The site on the bacterial toxin RelE posed a mixed chemical problem: its strands offered nonpolar side chains to be covered, while arginines and a lysine-bearing helix needed polar partners or access to water.

The target sequence was: MAYRLRFSPAVNKQIRKLDRPVAARIKRYLMNLDLTNPRSSGKPLAGDGGFWRYRAGDYRILATISDEEIIVLVVAISHRRQVYRQK

The starting antibody Fv was: VH: QVQLQQSGPRLVRPSQTLSLTCAISGDTSGIGKSFWSWIRQSPSRGLEWLGRTLLVPGGFDDYAVSVKSRITVNPDTSRNQFTLQLNSVTPEDTALYYCAREHLSRSRGHFYFDYWGQGTLVTVSS VL: QSALTQPASVSGSPGQSITISCTGTSSDVDDLNYVSWYQQHPDKAPKVLLYELNKRPSGVSSRFSGSKSGNTASLTISGLQAEDQADYHCSSEVAVNEYVFGGGTKLTVL

Here is the predicted structure of the unmutated complex.
């Protein structure tokens, strides 16, 4: 049974604010997830297993996966902080 | 019940780094299932959210645009602590600094701040 | 100027009901279903009163209720008591890395 992909309200607002090419890359990555096996890509964050992390280019995507509700809920998207070159 | 205890210097000179620590105690069973935030308060700016991380190895940090170039929030999973570092401070960074737990309401995917530290007034002056 | 606007002060007498408004002033705060409210007594940290517009955490009196109309969220305090004298802050998550707080409202109990 395929999981449903859902976004928190804050993530929906964030996606609207991203540059169009960036938003398209993130959406394309998420549309290509195997929602019959949402853990087949990405990695669990260590500890008590509360969050799952995916990566789309320079962006990290944080989700919760509920097997009871059969939902992948995206709760945060964060750009990797780039190290600025010295000189 | 979760308790957040703050520590760190209360006086910082201009151009230096402001550093604060927040130690988490009590019921820590879900510590990796929440974000952990820094929020500051001043008379002129009110409450301002600064940034957050997850208390997991490597963290997962987000920062307010206004401070993004100067801020780091670091998790310390071995001590159940997280730190604020704010570089290149000016007197405008004088504020009462709070750490807070950013709790996820799973019914709607909404975060809110349900536990707060006691606050640390940091003065930036010569 | 904050994207959430609150009156600077409100007042009421014991036993009355009062309402504190929180109005979105930009397109980023046009959905107030996820407003939270915080109470702050002098020299104390804020304490969450409401989340998701109208939900109360355990231990918060049912005298505190939340609602919205249009682009304005409201905190209503019924049966006003002396200990309700405090600052009240609304907040909204406008994006993952953009939390906004209103300017705060000082409630005086007369």
């Amino acid at each position: 049974m395929a999981y449903r992909l859902r976004f928190s309200p804050a993530v929906n607002k964030q996606i609207r604010k991203l540059d169009r090419p960036v938003a398209a890359r993130i959406k394309r990555y998420l549309m290509n997830l195997d929602l019959t096996n949402p853990r087949s890509s990405g990695k669990p964050l260590a500890g008590d297993g509360g969050f799952w992390r995916y990566r789309a280019g320079d962006y990290r995507i944080l989700a919760t996966i509920s097997d009871e509700e059969i939902i992948v809920l995206v709760v945060a998207i964060s750009h990797r902080r780039q190290v600025y070159r010295q000189k | 019940q979760v308790q957040l205890q703050q520590s760190g210097p209360r006086l910082v000179r201009p151009s230096q780094t402001l550093s604060l620590t927040c130690a988490i105690s009590g019921d820590t069973s879900g510590i990796g299932k929440s974000f952990w935030s820094w929020i500051r308060q001043s008379p002129s700016r009110g409450l301002e959210w600064l940034g957050r991380t997850l208390l997991v190895p490597g963290g997962f940090d987000d920062y307010a645009v206004s401070v993004k170039s100067r801020i780091t929030v670091n998790p310390d999973t071995s001590r159940n602590q997280f730190t604020l570092q704010l570089n290149s401070v000016t007197p405008e960074d004088t504020a009462l600094y709070y750490c807070a737990r950013e709790h996820l309401s799973r019914s709607r995917g909404h975060f809110y701040f349900d536990y707060w530290g006691q606050g640390t007034l940091v003065t930036v002056s010569s | 100027q904050s994207a959430l606007t609150q009156p600077a002060s409100v007042s009421g007498s014991p036993g009355q009901s009062i309402t504190i408004s929180c109005t979105g002033t930009s397109s980023d705060v046009d959905d107030l279903n996820y407003v939270s409210w915080y109470q702050q007594h002098p020299d104390k940290a804020p304490k969450v009163l409401l989340y998701e517009l109208n939900k109360r955490p355990s231990g918060v009196s049912s005298r505190f209720s939340g609602s919205k109309s249009g682009n304005t969220a409201s905190l209503t305090i019924s049966g006003l008591q002396a200990e309700d004298q405090a600052d009240y802050h609304c907040s909204s998550e406008v994006a993952v890395n953009e939390y906004v707080f209103g300017g705060g409202t000082k409630l005086t109990v007369l």

All structures and outcomes here were computed, and none was tested experimentally. Numbering ran sequentially along each chain, not by an antibody scheme. Each mutant was built on and compared with the current lead, initially the starting Fv.

## Heavy-chain G32H

Heavy-chain G32, in CDR-H1, only grazed target F51. The predicted effect of G32H on binding was neutral, so the lead stayed. The histidine reached target A46, and light-chain D30 formed a salt bridge with target K13, but these additions apparently brought little net benefit.

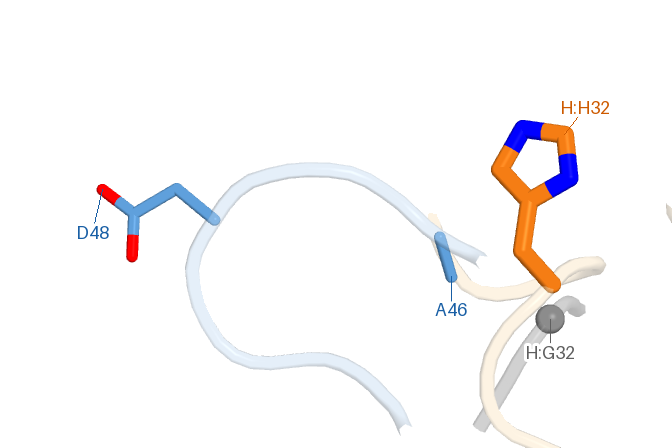
Heavy-chain G32H is shown near target A46 and D48, with the old side chain gray, the new one orange and target residues blue. In every panel, a dashed line is a polar contact in that particular model; a bond that most other predictions lack is treated as absent in the text.

## Heavy-chain L104N

Heavy-chain L104, in CDR-H3, rested against target F51 and V75. L104N was worth a look because it impaired predicted binding, and it was dropped. Asparagine made no lasting contact, while heavy-chain K33 left target G50 and heavy-chain F111 left target V75. A polar amide probably suited this greasy patch poorly.

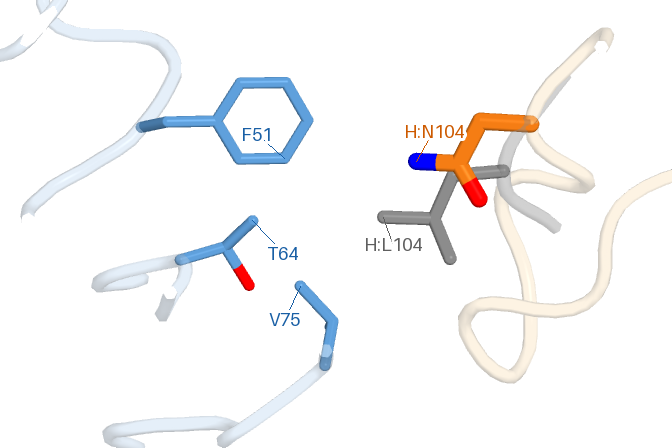
Heavy-chain L104N is shown with target F51, T64 and V75.

## Heavy-chain S34R

Heavy-chain S34, in CDR-H1, brushed target F51. The takeaway for S34R was that predicted binding held steady, leaving the lead unchanged. Arginine also just brushed F51. Light-chain D30 paired with target K13, perhaps offsetting lost heavy-chain backbone hydrogen bonds with target R60 and R81.

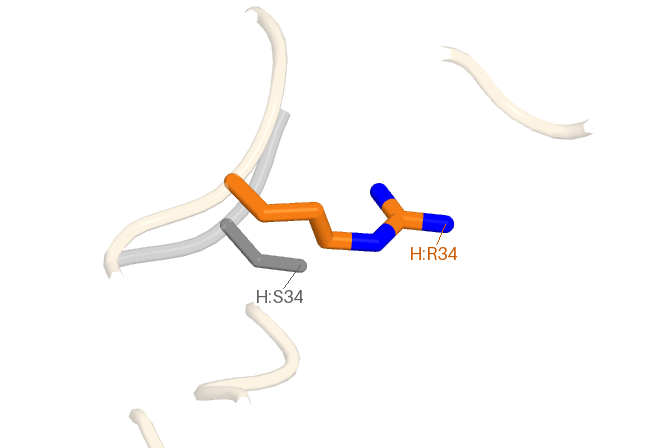
Heavy-chain S34R is shown with no target residue close enough to draw.

## Heavy-chain G30L

Heavy-chain G30, in CDR-H1, had no consistent target contact. The model suggested that G30L left affinity where it was, and it was not kept. Heavy-chain K33 gained a hydrogen bond to the target D48 backbone, and light-chain D30 paired with target K13. The leucine itself found no partner, which probably limited its value.

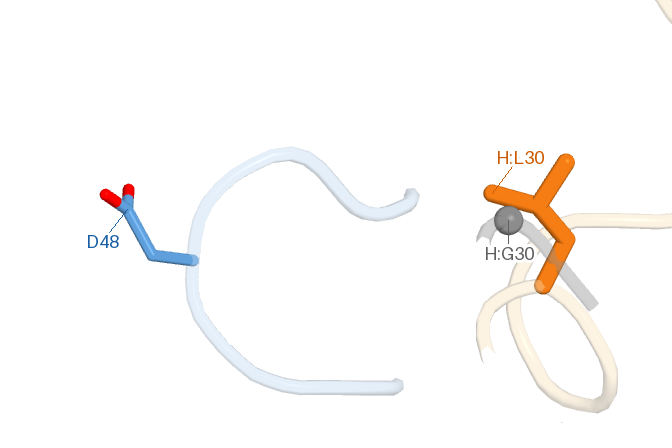
Heavy-chain G30L is shown with target D48.

## Heavy-chain G32K and light-chain D28Q

Heavy-chain G32 skimmed target F51, and light-chain D28, in CDR-L1, formed a salt bridge with target K17. By prediction, G32K with D28Q probably made no difference to binding, and neither was retained. Lysine met target A46, glutamine lost the bridge, and light-chain D31 paired with target K13. One ion pair may have compensated for another.

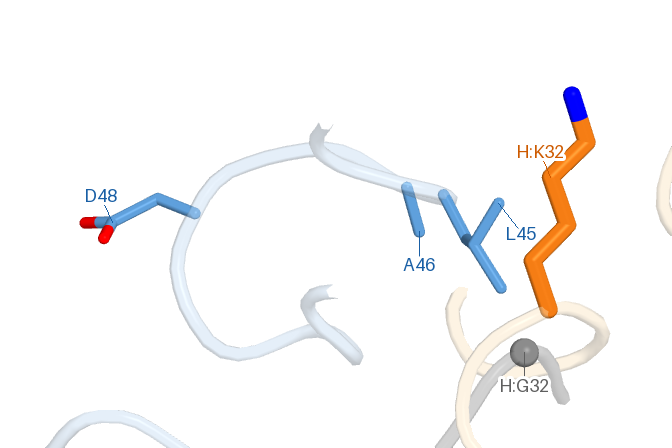
Heavy-chain G32K is shown with target L45, A46 and D48.

## Heavy-chain L54N

Heavy-chain L54, in CDR-H2, nestled against target F51 and L62. In the L54N mutant, the modelled interaction was weakened, so leucine stayed. Asparagine touched target L45 instead. Heavy-chain G58 and G59 gained backbone hydrogen bonds with target arginines, but heavy-chain D61 lost its hold on target R60, as did heavy-chain D62 on target S78. Losing the nonpolar anchor seemingly shifted the loop.

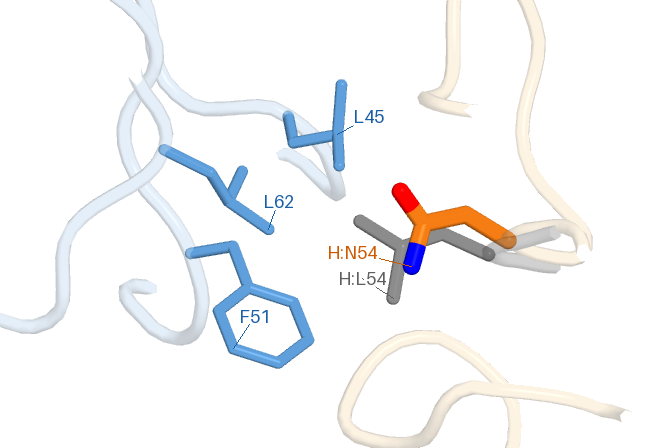
Heavy-chain L54N is shown with target L45, F51 and L62.

## Light-chain A95D

Light-chain A95, in CDR-L3, lay against Q14 of the target helix. The computed effect of A95D on binding was detrimental, and it was discarded. Aspartate still touched Q14, while heavy-chain D61 lost its backbone hydrogen bond with target R60. The carboxylate may have shed water without gaining a salt bridge in return.

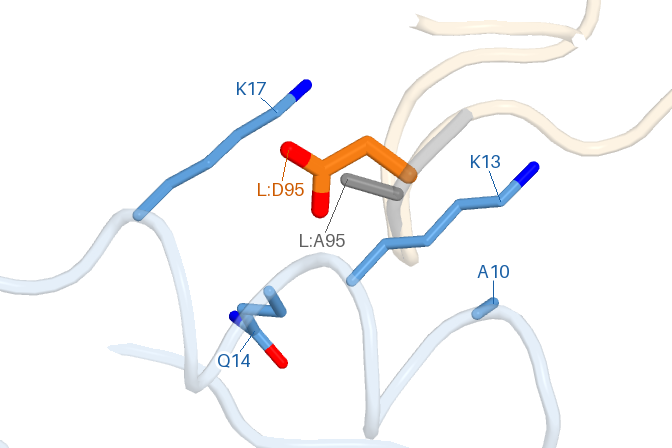
Light-chain A95D is shown with target A10, K13, Q14 and K17.

## Heavy-chain L54E

Glutamate replaced heavy-chain L54, the leucine against target F51 and L62. L54E deserved a look because it severely impaired predicted binding, and it was rejected. The model could not place this mutant reliably, so its contacts were unknown. Burying a charge against nonpolar side chains was the likely problem.

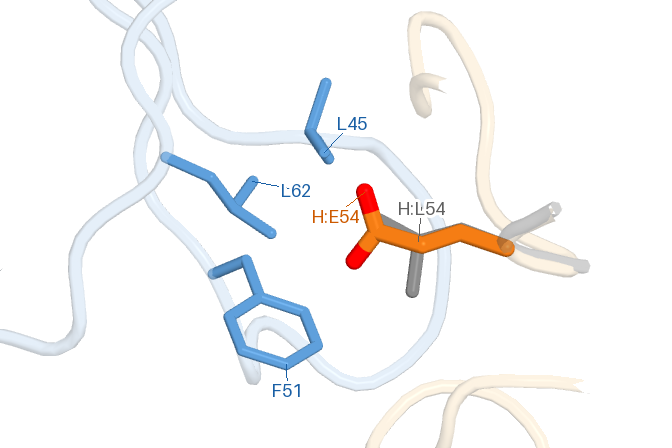
Heavy-chain L54E is laid onto the earlier design's pose, with target L45, F51 and L62.

## Heavy-chain S34A

Alanine replaced heavy-chain S34, which lay at the fringe of target F51. The takeaway for S34A was that predicted binding improved, and this mutant became the current lead. Alanine touched F51 just as faintly, so the contacts did not explain the gain. Removing a poorly satisfied hydroxyl was one possibility.

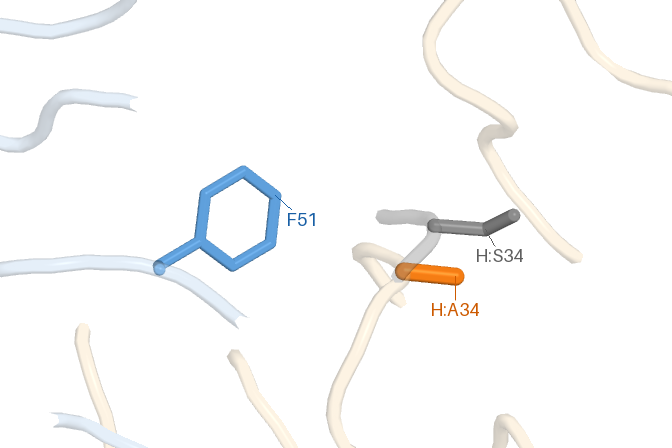
Heavy-chain S34A is shown with target F51.

## Heavy-chain F111L

In the current lead, heavy-chain F111 of CDR-H3 pressed against target F51 and V75. The model suggested that F111L left affinity far lower than before, so phenylalanine stayed. Leucine held neither contact, although heavy-chain R106 gained a backbone hydrogen bond with target T64. Being nonpolar was apparently not enough without the ring's reach and flat face.

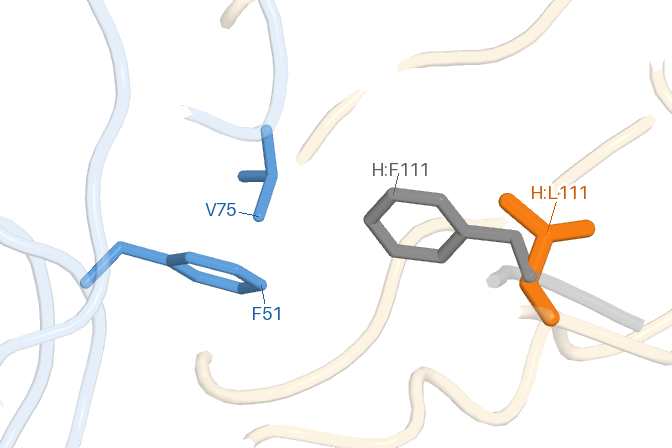
Heavy-chain F111L is shown with target F51 and V75.

## Light-chain E98K

Light-chain E98, in CDR-L3, formed a salt bridge with target K17 in the current lead. E98K was predicted to improve binding and was carried forward. Lysine hydrogen-bonded to the target I77 backbone. Light-chain V96 released target A10, V11 and Q14, while light-chain E93 and A95 engaged target K13 and K17, respectively, and heavy-chain F35 met target A76. The new bond and resettled loop probably outweighed the lost ion pair.

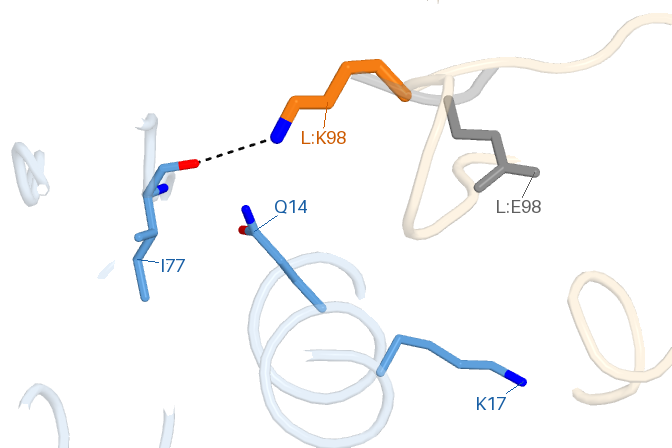
Light-chain E98K is shown with target Q14, K17 and I77.

## Heavy-chain H110V and light-chain Y99H

Neither heavy-chain H110, in CDR-H3, nor light-chain Y99, in CDR-L3, touched the target consistently. In the mutant carrying H110V and Y99H, the predicted interaction was strengthened, making it the current lead. Valine settled against target P9, while the new histidine remained unengaged. Covering the nonpolar proline ring plausibly helped, but neither replacement was tried alone, so credit could not be assigned.

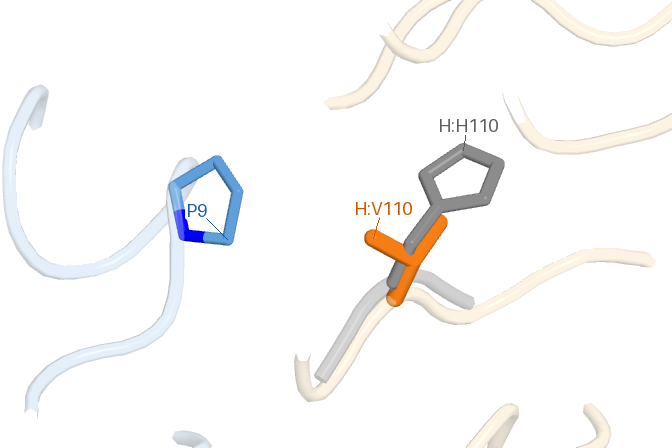
Heavy-chain H110V is shown with target P9.

## Heavy-chain R106S and light-chain K98E

Heavy-chain R106, in CDR-H3, grazed target G49, T64 and L73, and light-chain K98 bonded to the target I77 backbone. The predicted effect of R106S with K98E was detrimental, and both were dropped. Neither new residue held a contact. Light-chain N97 took over the bond to I77, but contacts with target Q14, R60 and A76 were lost. Undoing E98K probably contributed, although R106S may have too.

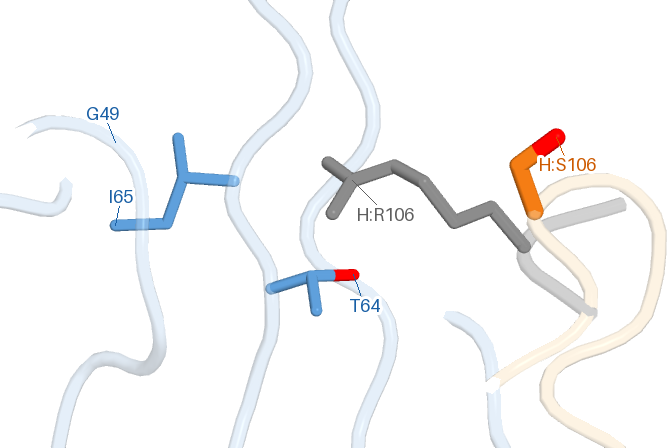
Heavy-chain R106S is shown with target G49, T64 and I65.

## Heavy-chain L54G

Heavy-chain L54 still covered target F51 and L62. L54G merited a look because it impaired modelled binding, and the lead stood. Glycine made no lasting contact, and heavy-chain D61 lost its backbone bond with target R60, though heavy-chain Y63 and L104 reached target R81 and V75, respectively. Like asparagine and glutamate, glycine presumably lacked the nonpolar bulk needed here.

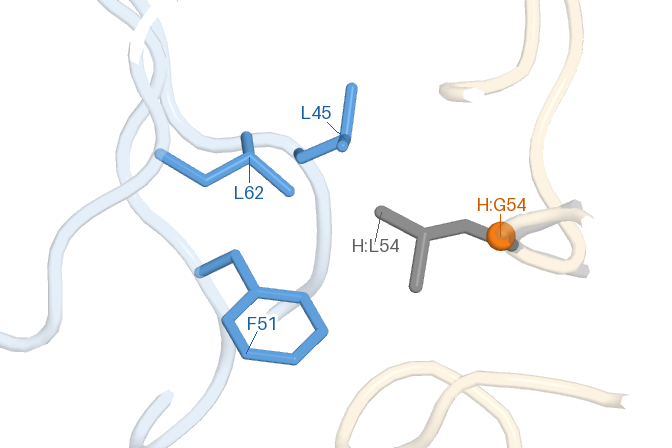
Heavy-chain L54G is shown with target L45, F51 and L62.

## Heavy-chain S105G and R106P

In CDR-H3, heavy-chain S105 had no regular partner, and its neighbour R106 only skirted target G49, T64 and L73. By prediction, S105G with R106P probably made no difference to binding, so neither was kept. Both new residues stayed unengaged, and light-chain D28 lost a backbone hydrogen bond with target K13. This stretch of loop seemed to contribute little directly.

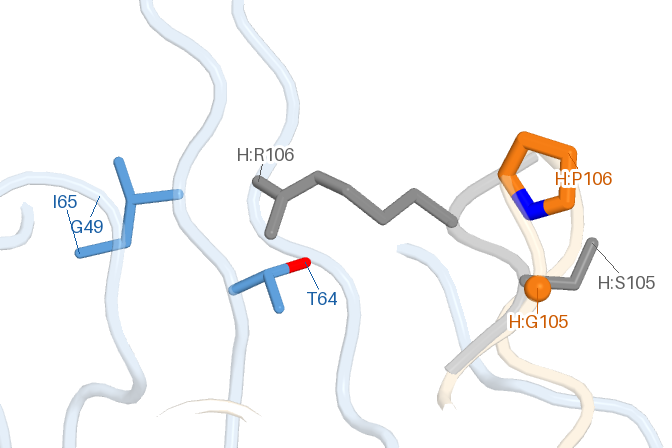
Heavy-chain S105G and R106P are shown with target G49, T64 and I65.

## Heavy-chain K33R

Heavy-chain K33, in CDR-H1, lay along target G49 and G50. In the K33R mutant, the computed interaction was preserved, and the lead was unchanged. Arginine covered the same glycines, suggesting that either long side chain could lie across this loop.

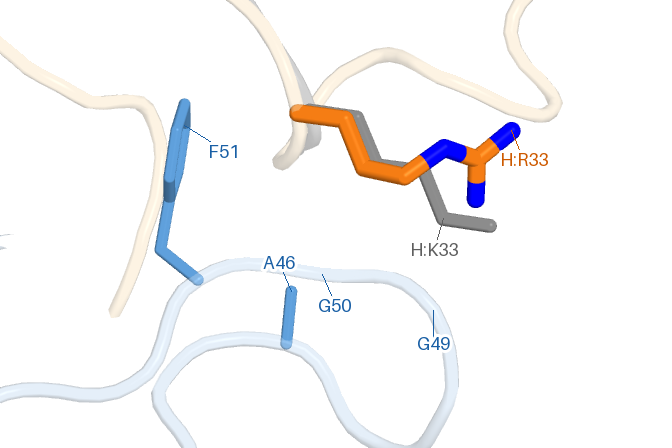
Heavy-chain K33R is shown with target A46, G49, G50 and F51.

## Heavy-chain F60L and R106V

Heavy-chain F60, in CDR-H2, spanned target R53, R60, L62, A76 and S78, while heavy-chain R106 brushed target G49, T64 and L73. The predicted effect of F60L with R106V was detrimental, and the pair was discarded. Leucine no longer reached target R53 or A76, and valine only grazed target L73. Heavy-chain D61 lost its salt bridge and backbone bond with target R60, though heavy-chain L104 gained target V75. Losing the broad ring was a plausible cause, but was not tested alone.

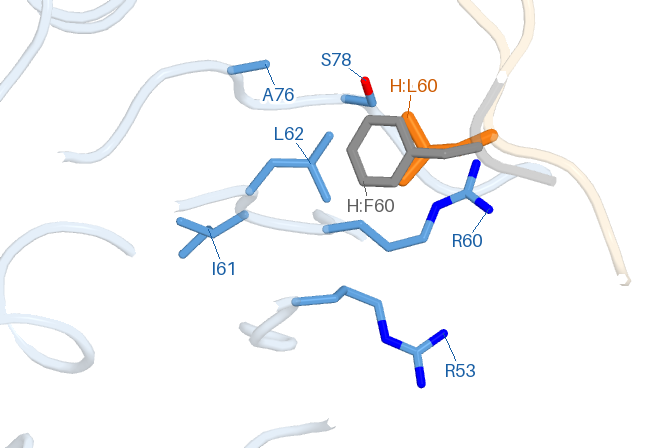
Heavy-chain F60L is shown with target R53, R60, L62, A76 and S78.

## Heavy-chain K33Q and light-chain D30E

Heavy-chain K33 rested on target G49 and G50, and light-chain D30, in CDR-L1, lightly touched target R16. K33Q with D30E was worth a look because it did not move predicted binding, and neither was adopted. Glutamine kept the glycine contacts and hydrogen-bonded to the target D48 backbone, glutamate found no partner, and heavy-chain L104 met target V75. The lysine's charge thus seemed dispensable, unless the replacements offset each other.

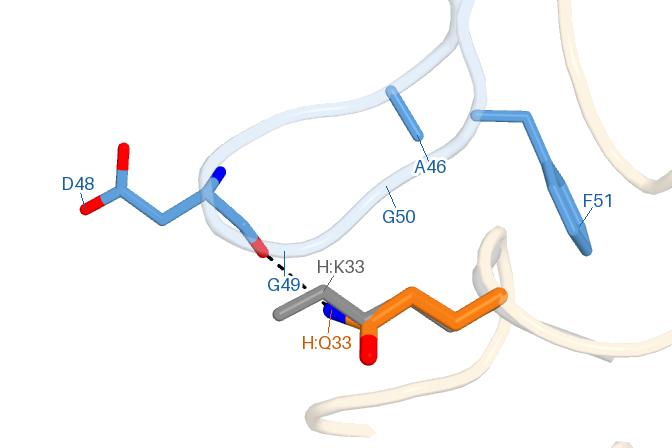
Heavy-chain K33Q is shown with target D48, G49, G50 and F51.

## The final lead and its lessons

The best design carried heavy-chain S34A and H110V with light-chain E98K and Y99H, and its predicted binding was far better than the start's.

Its sequence was: VH: QVQLQQSGPRLVRPSQTLSLTCAISGDTSGIGKAFWSWIRQSPSRGLEWLGRTLLVPGGFDDYAVSVKSRITVNPDTSRNQFTLQLNSVTPEDTALYYCAREHLSRSRGVFYFDYWGQGTLVTVSS VL: QSALTQPASVSGSPGQSITISCTGTSSDVDDLNYVSWYQQHPDKAPKVLLYELNKRPSGVSSRFSGSKSGNTASLTISGLQAEDQADYHCSSEVAVNKHVFGGGTKLTVL

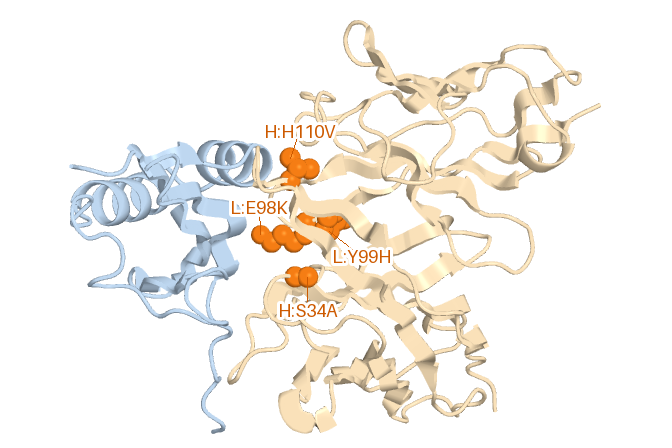
The whole final complex is shown with the target pale blue, the binder pale orange and side chains that differ from the start as orange spheres.

The predictions favored close nonpolar cover over target F51, L62 and V75, supplied by leucines at heavy-chain 54 and 104 and an aromatic ring at heavy-chain 111. Less directly, they supported keeping heavy-chain F60 across the strands and acidic heavy-chain D61 against target R60. Around this core, they preferred a small alanine at heavy-chain 34, a lysine at light-chain 98 reaching the target I77 backbone, and heavy-chain V110 by target P9 together with light-chain H99.

Heavy-chain 30, 32, 33, 105 and 106 accepted some replacements without predicted gain. The changes to avoid, by these predictions, were putting polar or charged groups in place of the core leucines, shrinking the core side chains, and placing an aspartate at light-chain 95, even beside a positively charged helix.